# Tuning an antibody against a bacterial anti-sigma factor antagonist

This site on a bacterial anti-sigma factor antagonist poses a problem of mixed chemistry. Its mostly helical surface puts hydrophobic side chains beside charges of both signs, so a binder must exclude water without leaving buried charges unpaired.

Target sequence: MNYEVTEENGVTCIKINLKRATVDVVKEFKAFLFDIIDNQQKKKIILDLSNVEFVDSSFLGAVVSGLKKVTSIKGDIKVVELQPPVRAMFELTRLYKVFEIFDNKQDAINSF

Starting antibody Fv: VH: QVQLVQSGAEVKKPGASVKVSCKAFGYTFTDYDMHWVRQAPGQGLEWVGWIDPDRDKTNYAQKFQGRVTMTRDTSISTAYMELSRLRSDDTAVYYCARAPNILLDENGRDYWGQGTMVTVSS VL: DIQMTQSPSSVSASVGDRVTIACRASQSGDSLFNWYQQRPGKAPQLLIYAASRLASGVPSRFSGSGSGTDFTLTINSLQPEDFATYYCQQIGPDSSTFGGGTKLEIK

Modelled complex:
Amino acid sequence: MNYEVTEENGVTCIKINLKRATVDVVKEFKAFLFDIIDNQQKKKIILDLSNVEFVDSSFLGAVVSGLKKVTSIKGDIKVVELQPPVRAMFELTRLYKVFEIFDNKQDAINSF
Amino acid sequence: QVQLVQSGAEVKKPGASVKVSCKAFGYTFTDYDMHWVRQAPGQGLEWVGWIDPDRDKTNYAQKFQGRVTMTRDTSISTAYMELSRLRSDDTAVYYCARAPNILLDENGRDYWGQGTMVTVSS
Amino acid sequence: DIQMTQSPSSVSASVGDRVTIACRASQSGDSLFNWYQQRPGKAPQLLIYAASRLASGVPSRFSGSGSGTDFTLTINSLQPEDFATYYCQQIGPDSSTFGGGTKLEIK
């Protein structure tokens, strides 16, 4: 499964089981994430990128679209366990200013 | 209204240094990276480097590593680029530029300073 | 630093033509990719950012596409104001590089 969903203390954790999260998976990922927000009404979301070694701007754009959508229902998406190349992309795009980023999942869960 | 205003033209001799300033108006200075780009007469654009004014973090093109220093003063919303050990082939217009937050801005646009001509001649 | 190969270096075209400009990065990457227009004597102006997004105020006849190492700017139905020099730019986590430029001239 490319996307693993778990629930803990009312928080939805989405683990990305891809080494490379790029434009090739954007349509699928957006549909998956938007269903969780729109149809399942999940407001407290953690995006676990611990397995992801590479992202491009198209995938990050999908993540931003998800953040905008969940914010409109007064929720949030938090990001955990960024590998150095992916962290560099969050810095380059200044996404660290709009996403809370945590080194471990439990801290992110507790921040809700 | 966003505006970048650069310091005036400079004439320098080989071996000297030049420091160009770029004062930002109309936006939160620390929210955007500031790029420095040069263009020699009749030539294309050449990226010199950027600074993240929030964290005072810089990245330079490999060609300029060791000769360029980019700094900022957040109290006056001003970025600086200093280039040392000038050569005649450093003669160019030097621009500061603010790019949009590519993923966050819905209607992205860039802003460029007016350019600063630096002439290096004996 | 990534190398950018921009082609062609110049193109001659007529009003109404469709023009395609290409850039190739030396490495596939997690980079951002932009296109700029520069008119003589003026600072460059952003046309396309993040490979395919139109910058504010840019006419819809401009479009960008591409991913990985290969990126394209397309101008549909050229207008007189489109005769200028065009640059691609790759922006990576640690560095950025412009392409060599494409001068678009009126035939």

All structures and binding changes here come from a computational model of each variant, and none is measured. Residues marked heavy or light belong to the antibody, and numbering is sequential along each chain. Each mutant is built on and compared with the reference, the best design so far.

1. Heavy p.Asn101Asp/p.Gly108Ser alters CDR-H3, where the asparagine grazes target Arg94 and the glycine has no stable contact. The mutant scores level with the reference, and neither swap is kept. Neither new residue holds a contact, and heavy Leu104 leaves target Leu95. An acid placed near an arginine does not necessarily pair with it.

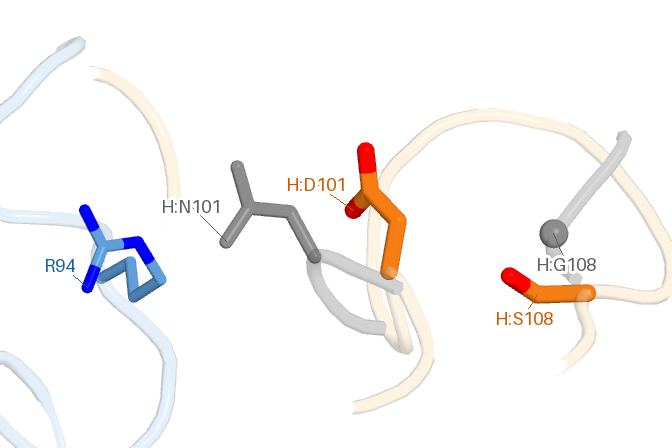
Heavy p.Asn101Asp/p.Gly108Ser near target Arg94, with old side chains gray, new ones orange and target residues blue. These views use one predicted model apiece and draw its polar contacts as dashes; some don't hold up in repeat predictions, and the text doesn't count them.

2. Light p.Gly92Phe puts a ring on a CDR-L3 glycine that brushes target Leu92. Predicted affinity is essentially unchanged, so the reference stays. The phenylalanine also only brushes that leucine, suggesting that its bulk buries little extra surface.

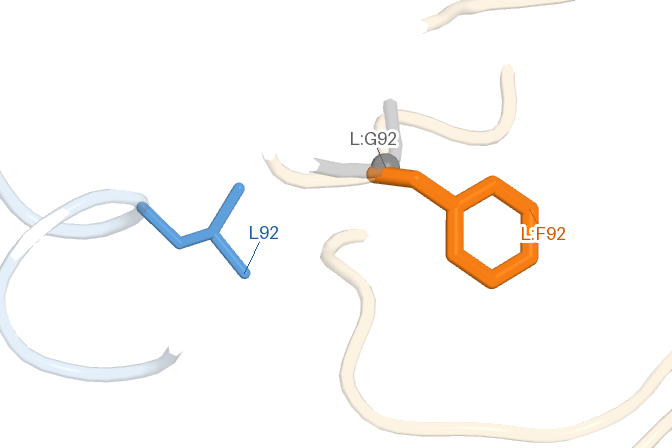
Light p.Gly92Phe near target Leu92, with the old binder laid onto the new pose.

3. Light p.Gly29Phe replaces a CDR-L1 glycine lying just within reach of target Phe54. The modelled interface is about as good as before, and the swap is dropped. The ring finds no lasting partner, while light Pro93 loses contact with target Ala88.

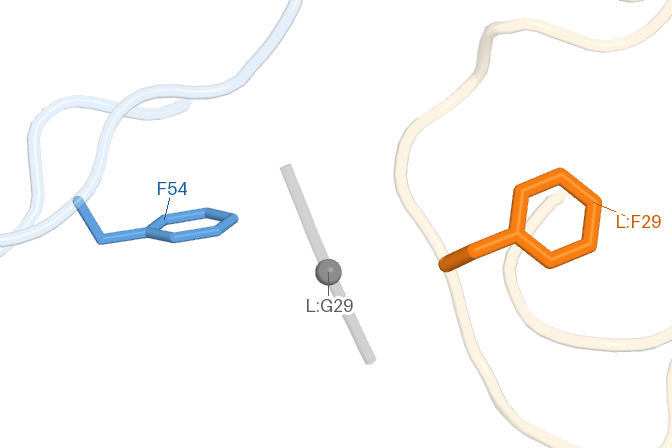
Light p.Gly29Phe with target Phe54.

4. Heavy p.Leu103Asp/light p.Leu32Asp turns two leucines into acids. The first, in CDR-H3, rests against target Leu60, Thr93 and Leu95, and the second, in CDR-L1, against target Leu92. The predicted loss is large, and the reference stands. The mutant cannot be placed confidently on the target. Burying carboxylates against hydrophobic surface is probably costly, though either swap could be responsible.

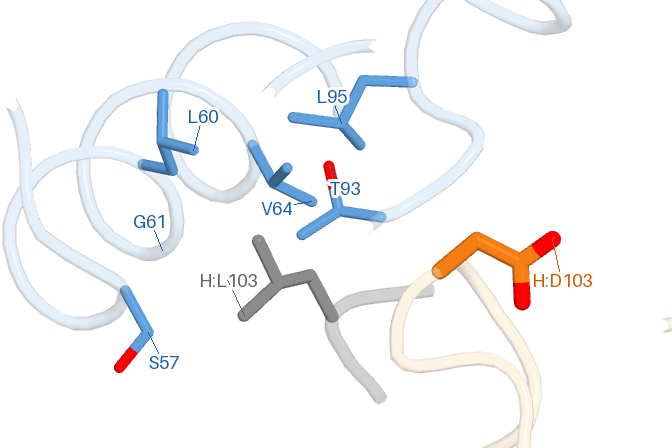
Heavy p.Leu103Asp laid onto the earlier pose, with target Ser57, Leu60, Gly61, Val64, Thr93 and Leu95.

5. Light p.Leu32Phe enlarges the same CDR-L1 leucine that meets target Leu92. Predicted affinity increases, and this mutant becomes the reference. The ring keeps that contact and reaches target Ser57, Met89 and Thr93, so it probably fills the space more completely. Hydrogen bonds also appear from the heavy Tyr32 backbone to target Arg94 and from heavy Asp54 to target Tyr96.

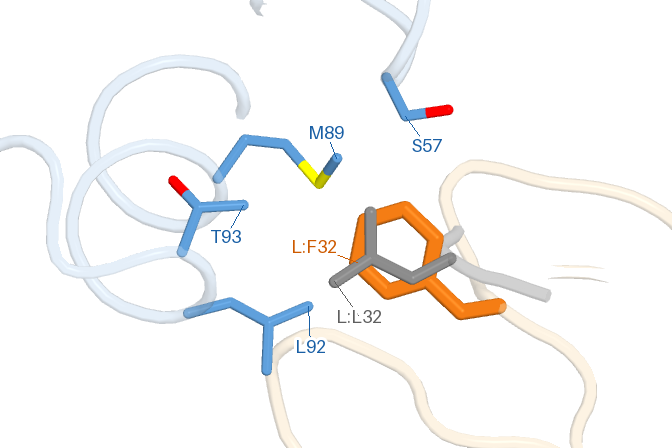
Light p.Leu32Phe with target Ser57, Met89, Leu92 and Thr93.

6. Heavy p.Asp33Asn/light p.Gly92Ser neutralizes a CDR-H1 acid salt-bridged to target Arg94 and replaces the glycine bordering target Leu92. The modelled interface improves, and both swaps join the reference. Heavy Asn33 lies against target Arg94 and hydrogen-bonds to it and to the target Leu92 backbone, while light Ser92 stays peripheral. Light Pro93 gains packing against target Met89 and Leu92, although the hydrogen bonds added in mutant 5 and the bridge from heavy Asp31 to target Lys97 disappear. An amide can donate hydrogen bonds where a carboxylate cannot, which may help, but neither swap is tested alone.

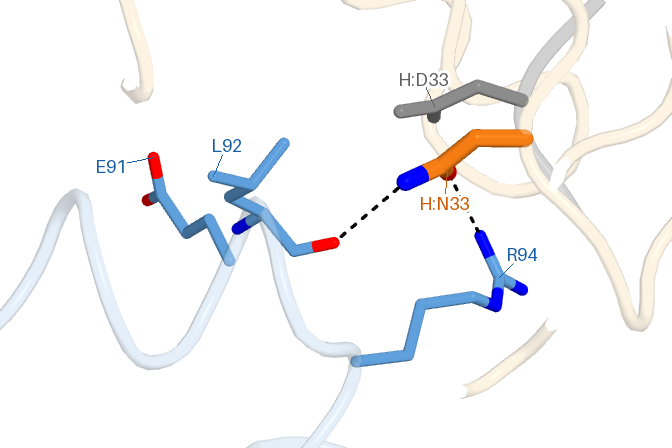
Heavy p.Asp33Asn with target Glu91, Leu92 and Arg94.

7. Heavy p.Asn33Gln/p.Asp54Leu lengthens the amide bonded to target Leu92 and Arg94 and removes a CDR-H2 acid paired with target Lys97. The mutant scores far below the reference and is discarded. Both new side chains make only glancing contacts, although heavy Asp31 regains target Lys97. Glutamine may be too long for the earlier bonding geometry, and leucine cannot form a salt bridge.

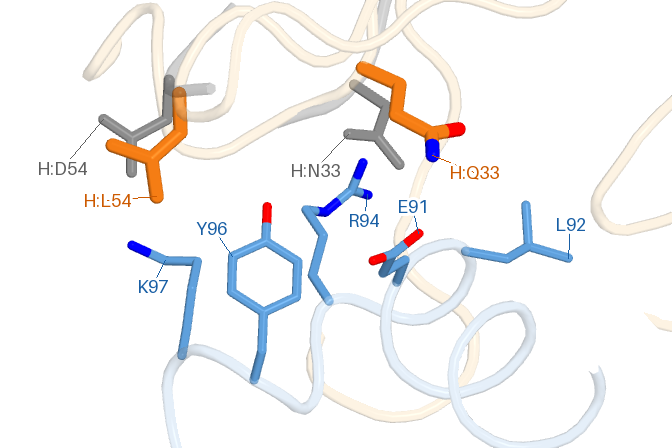
Heavy p.Asn33Gln/p.Asp54Leu with target Glu91, Leu92, Arg94, Tyr96 and Lys97.

8. Heavy p.Leu103Lys/light p.Asp30Ile changes the leucine covering target Leu60, Thr93 and Leu95, and a CDR-L1 aspartate lying against target Phe54. The pair is predicted to impair binding and is not kept. The pose shifts: the lysine meets target Val98, the isoleucine skims target Phe54 and Asp56, and heavy Leu104 loses target Leu95 and Val98. As in mutant 4, a charge may suit this hydrophobic patch poorly.

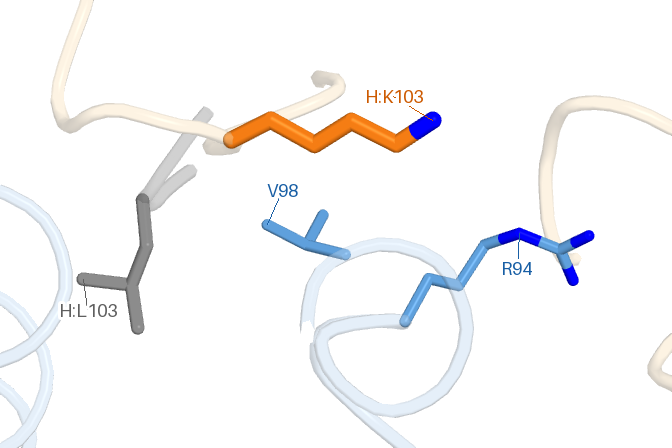
Heavy p.Leu103Lys with target Arg94 and Val98, the old binder laid onto the new pose.

9. Heavy p.Asp54Trp/light p.Ser92Gly replaces the acid paired with target Lys97 and restores the glycine beside target Leu92. Predicted affinity decreases sharply, leaving the reference in place. No reliable pose emerges, so contacts cannot explain the result. Trading a small acid for a bulky indole is a plausible cause, but the reversion may contribute.

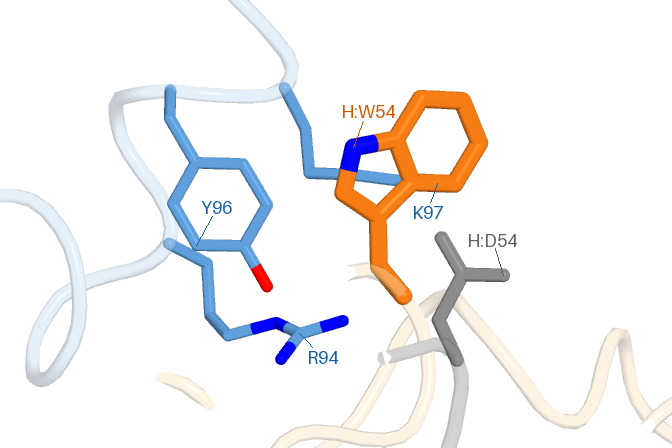
Heavy p.Asp54Trp with target Arg94, Tyr96 and Lys97.

10. Heavy p.Asp52Tyr/p.Arg55Phe makes two CDR-H2 residues aromatic. The aspartate pairs with target Arg94 and hydrogen-bonds to target Tyr96, while the arginine pairs with target Glu91 and leans on that tyrosine. The modelled interface deteriorates greatly, and both swaps are dropped. Heavy Tyr52 contacts target Glu91 and Leu92, and heavy Phe55 meets target Tyr96. These contacts apparently cannot replace the original salt bridges, even with heavy Asp54 now reaching target Arg94.

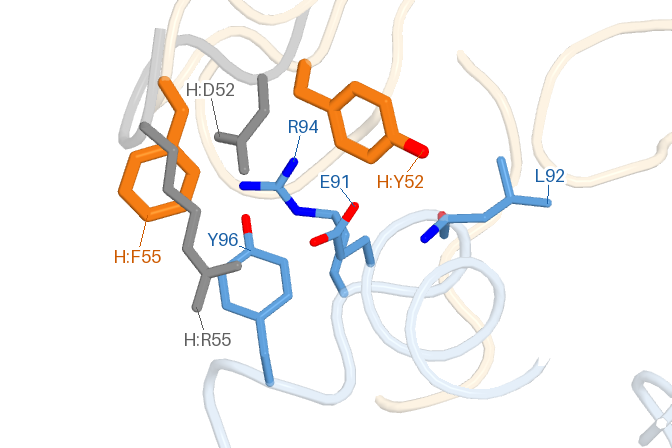
Heavy p.Asp52Tyr/p.Arg55Phe with target Glu91, Leu92, Arg94 and Tyr96.

11. Heavy p.Asp52Arg/light p.Ser92Phe reverses the charge facing target Arg94 and enlarges the serine near target Leu92. A large predicted loss follows, and the reference holds. Heavy Arg52 pairs with target Glu91 instead, heavy Asp54 loses target Lys97, and the phenylalanine stays marginal. Charge reversal is the likelier cause, since light Phe92 makes little difference in mutant 2.

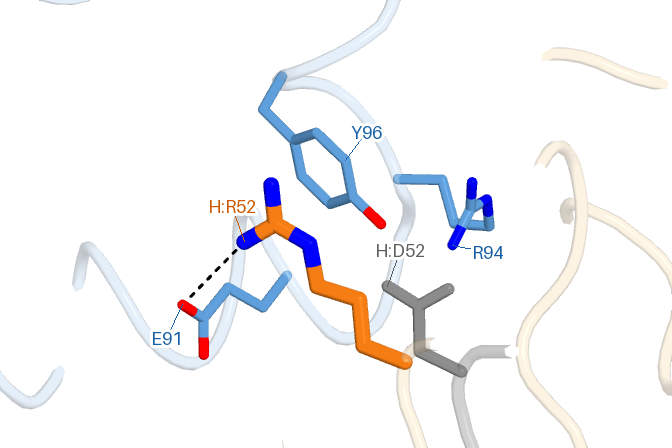
Heavy p.Asp52Arg with target Glu91, Arg94 and Tyr96.

12. Heavy p.Asn101Asp, now alone, revisits the asparagine grazing target Arg94. It scores below the reference and is set aside. The aspartate only skirts target Thr93 and Arg94, so the contacts offer no clear reason. The contrast with mutant 1 may reflect the changed background or the absent companion swap.

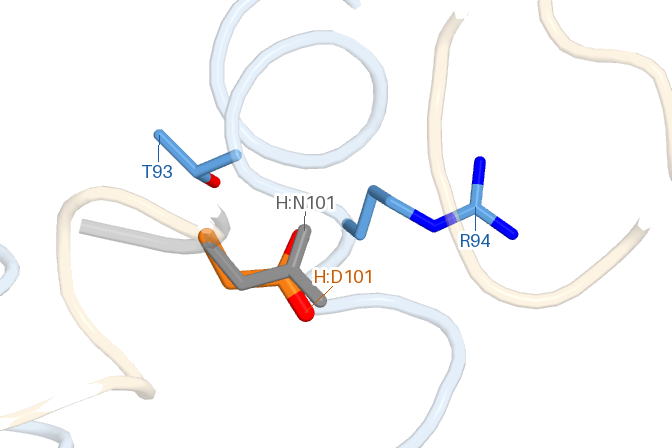
Heavy p.Asn101Asp with target Thr93 and Arg94.

13. Heavy p.Asp52Lys changes only the acid that engages target Arg94 and Tyr96. It is predicted to impair binding severely and is not carried forward. The lysine scarcely reaches target Glu91, and heavy Asn33 loses its bond to the target Leu92 backbone. Heavy Asp54 picks up the acid's former partners, apparently without compensating. With mutants 10 and 11, this suggests that the position needs a small acid.

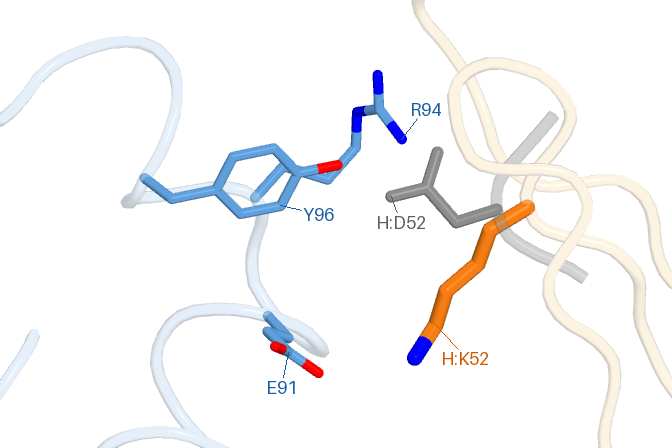
Heavy p.Asp52Lys with target Glu91, Arg94 and Tyr96.

14. Heavy p.Tyr32Gln replaces a CDR-H1 ring in faint contact with target Arg94. Predicted affinity decreases, so the tyrosine stays. The glutamine's contact is equally faint, leaving the loss unexplained, though the ring may support the loop's shape.

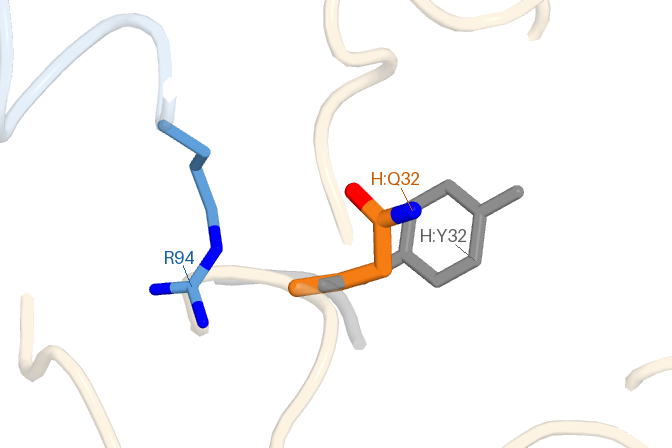
Heavy p.Tyr32Gln with target Arg94.

15. Heavy p.Ile102Pro alters a CDR-H3 residue with no persistent target contact. The predicted gain is large, and the mutant becomes the reference. The proline merely brushes target Thr93. Elsewhere, heavy Asp31 and the heavy Thr30 backbone engage target Lys97, and the heavy Tyr32 backbone bonds to target Arg94. Heavy Asn33 sheds some contacts, and heavy Asp52 loses its bond to target Tyr96. Proline restricts backbone motion, so it may hold the loop and its leucines in a favorable shape.

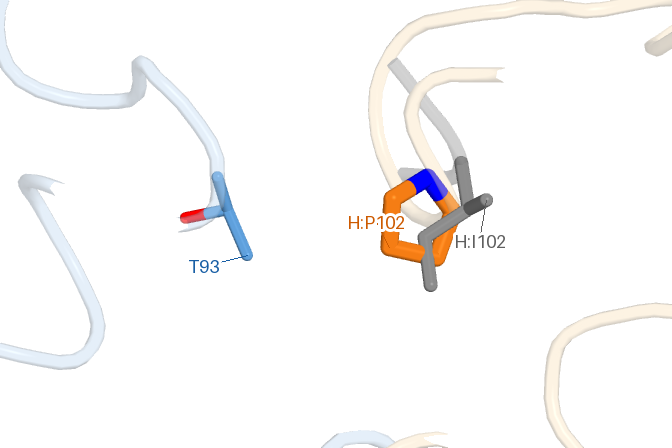
Heavy p.Ile102Pro with target Thr93.

The best design overall is mutant 15, which scores far above the start and has a confidently predicted interface. It carries heavy p.Asp33Asn/p.Ile102Pro and light p.Leu32Phe/p.Gly92Ser.

Final sequence: VH: QVQLVQSGAEVKKPGASVKVSCKAFGYTFTDYNMHWVRQAPGQGLEWVGWIDPDRDKTNYAQKFQGRVTMTRDTSISTAYMELSRLRSDDTAVYYCARAPNPLLDENGRDYWGQGTMVTVSS VL: DIQMTQSPSSVSASVGDRVTIACRASQSGDSFFNWYQQRPGKAPQLLIYAASRLASGVPSRFSGSGSGTDFTLTINSLQPEDFATYYCQQISPDSSTFGGGTKLEIK

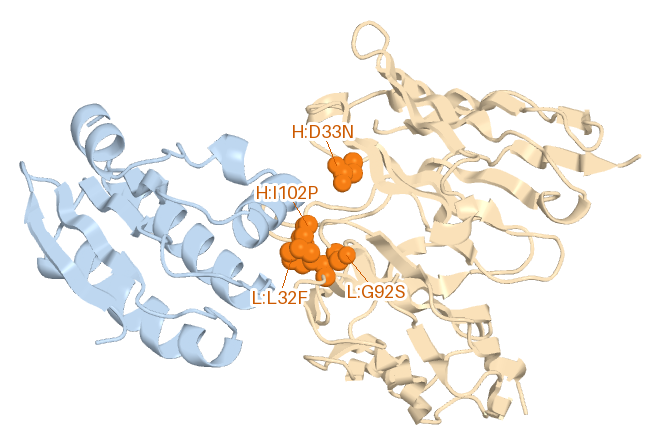
The whole final complex, with the target pale blue, the binder pale orange and side chains that differ from the start as orange spheres.

The predictions favor nonpolar side chains over this target's hydrophobic surface. Heavy Leu103 and Leu104 together cover target Leu60, Val64, Leu95 and Val98. An aromatic ring at light 32 spans target Met89, Leu92 and Thr93, with heavy Trp50 and light Ile91 and Pro93 also surrounding target Leu92.

At the charged edge, they favor heavy Asp52 facing target Arg94, heavy Asp31 and Asp54 facing target Lys97, and heavy Arg55 facing target Glu91. Of these, only heavy Asp52 is tested alone. They also favor proline at heavy 102, tyrosine at heavy 32, asparagine at heavy 101, and heavy Asn33 together with light Ser92. The swaps to avoid appear to be those that put charge on the hydrophobic surface or trade the CDR-H2 salt bridges for bulk or opposite charge, while rings at light 29 or 92 bring no predicted gain.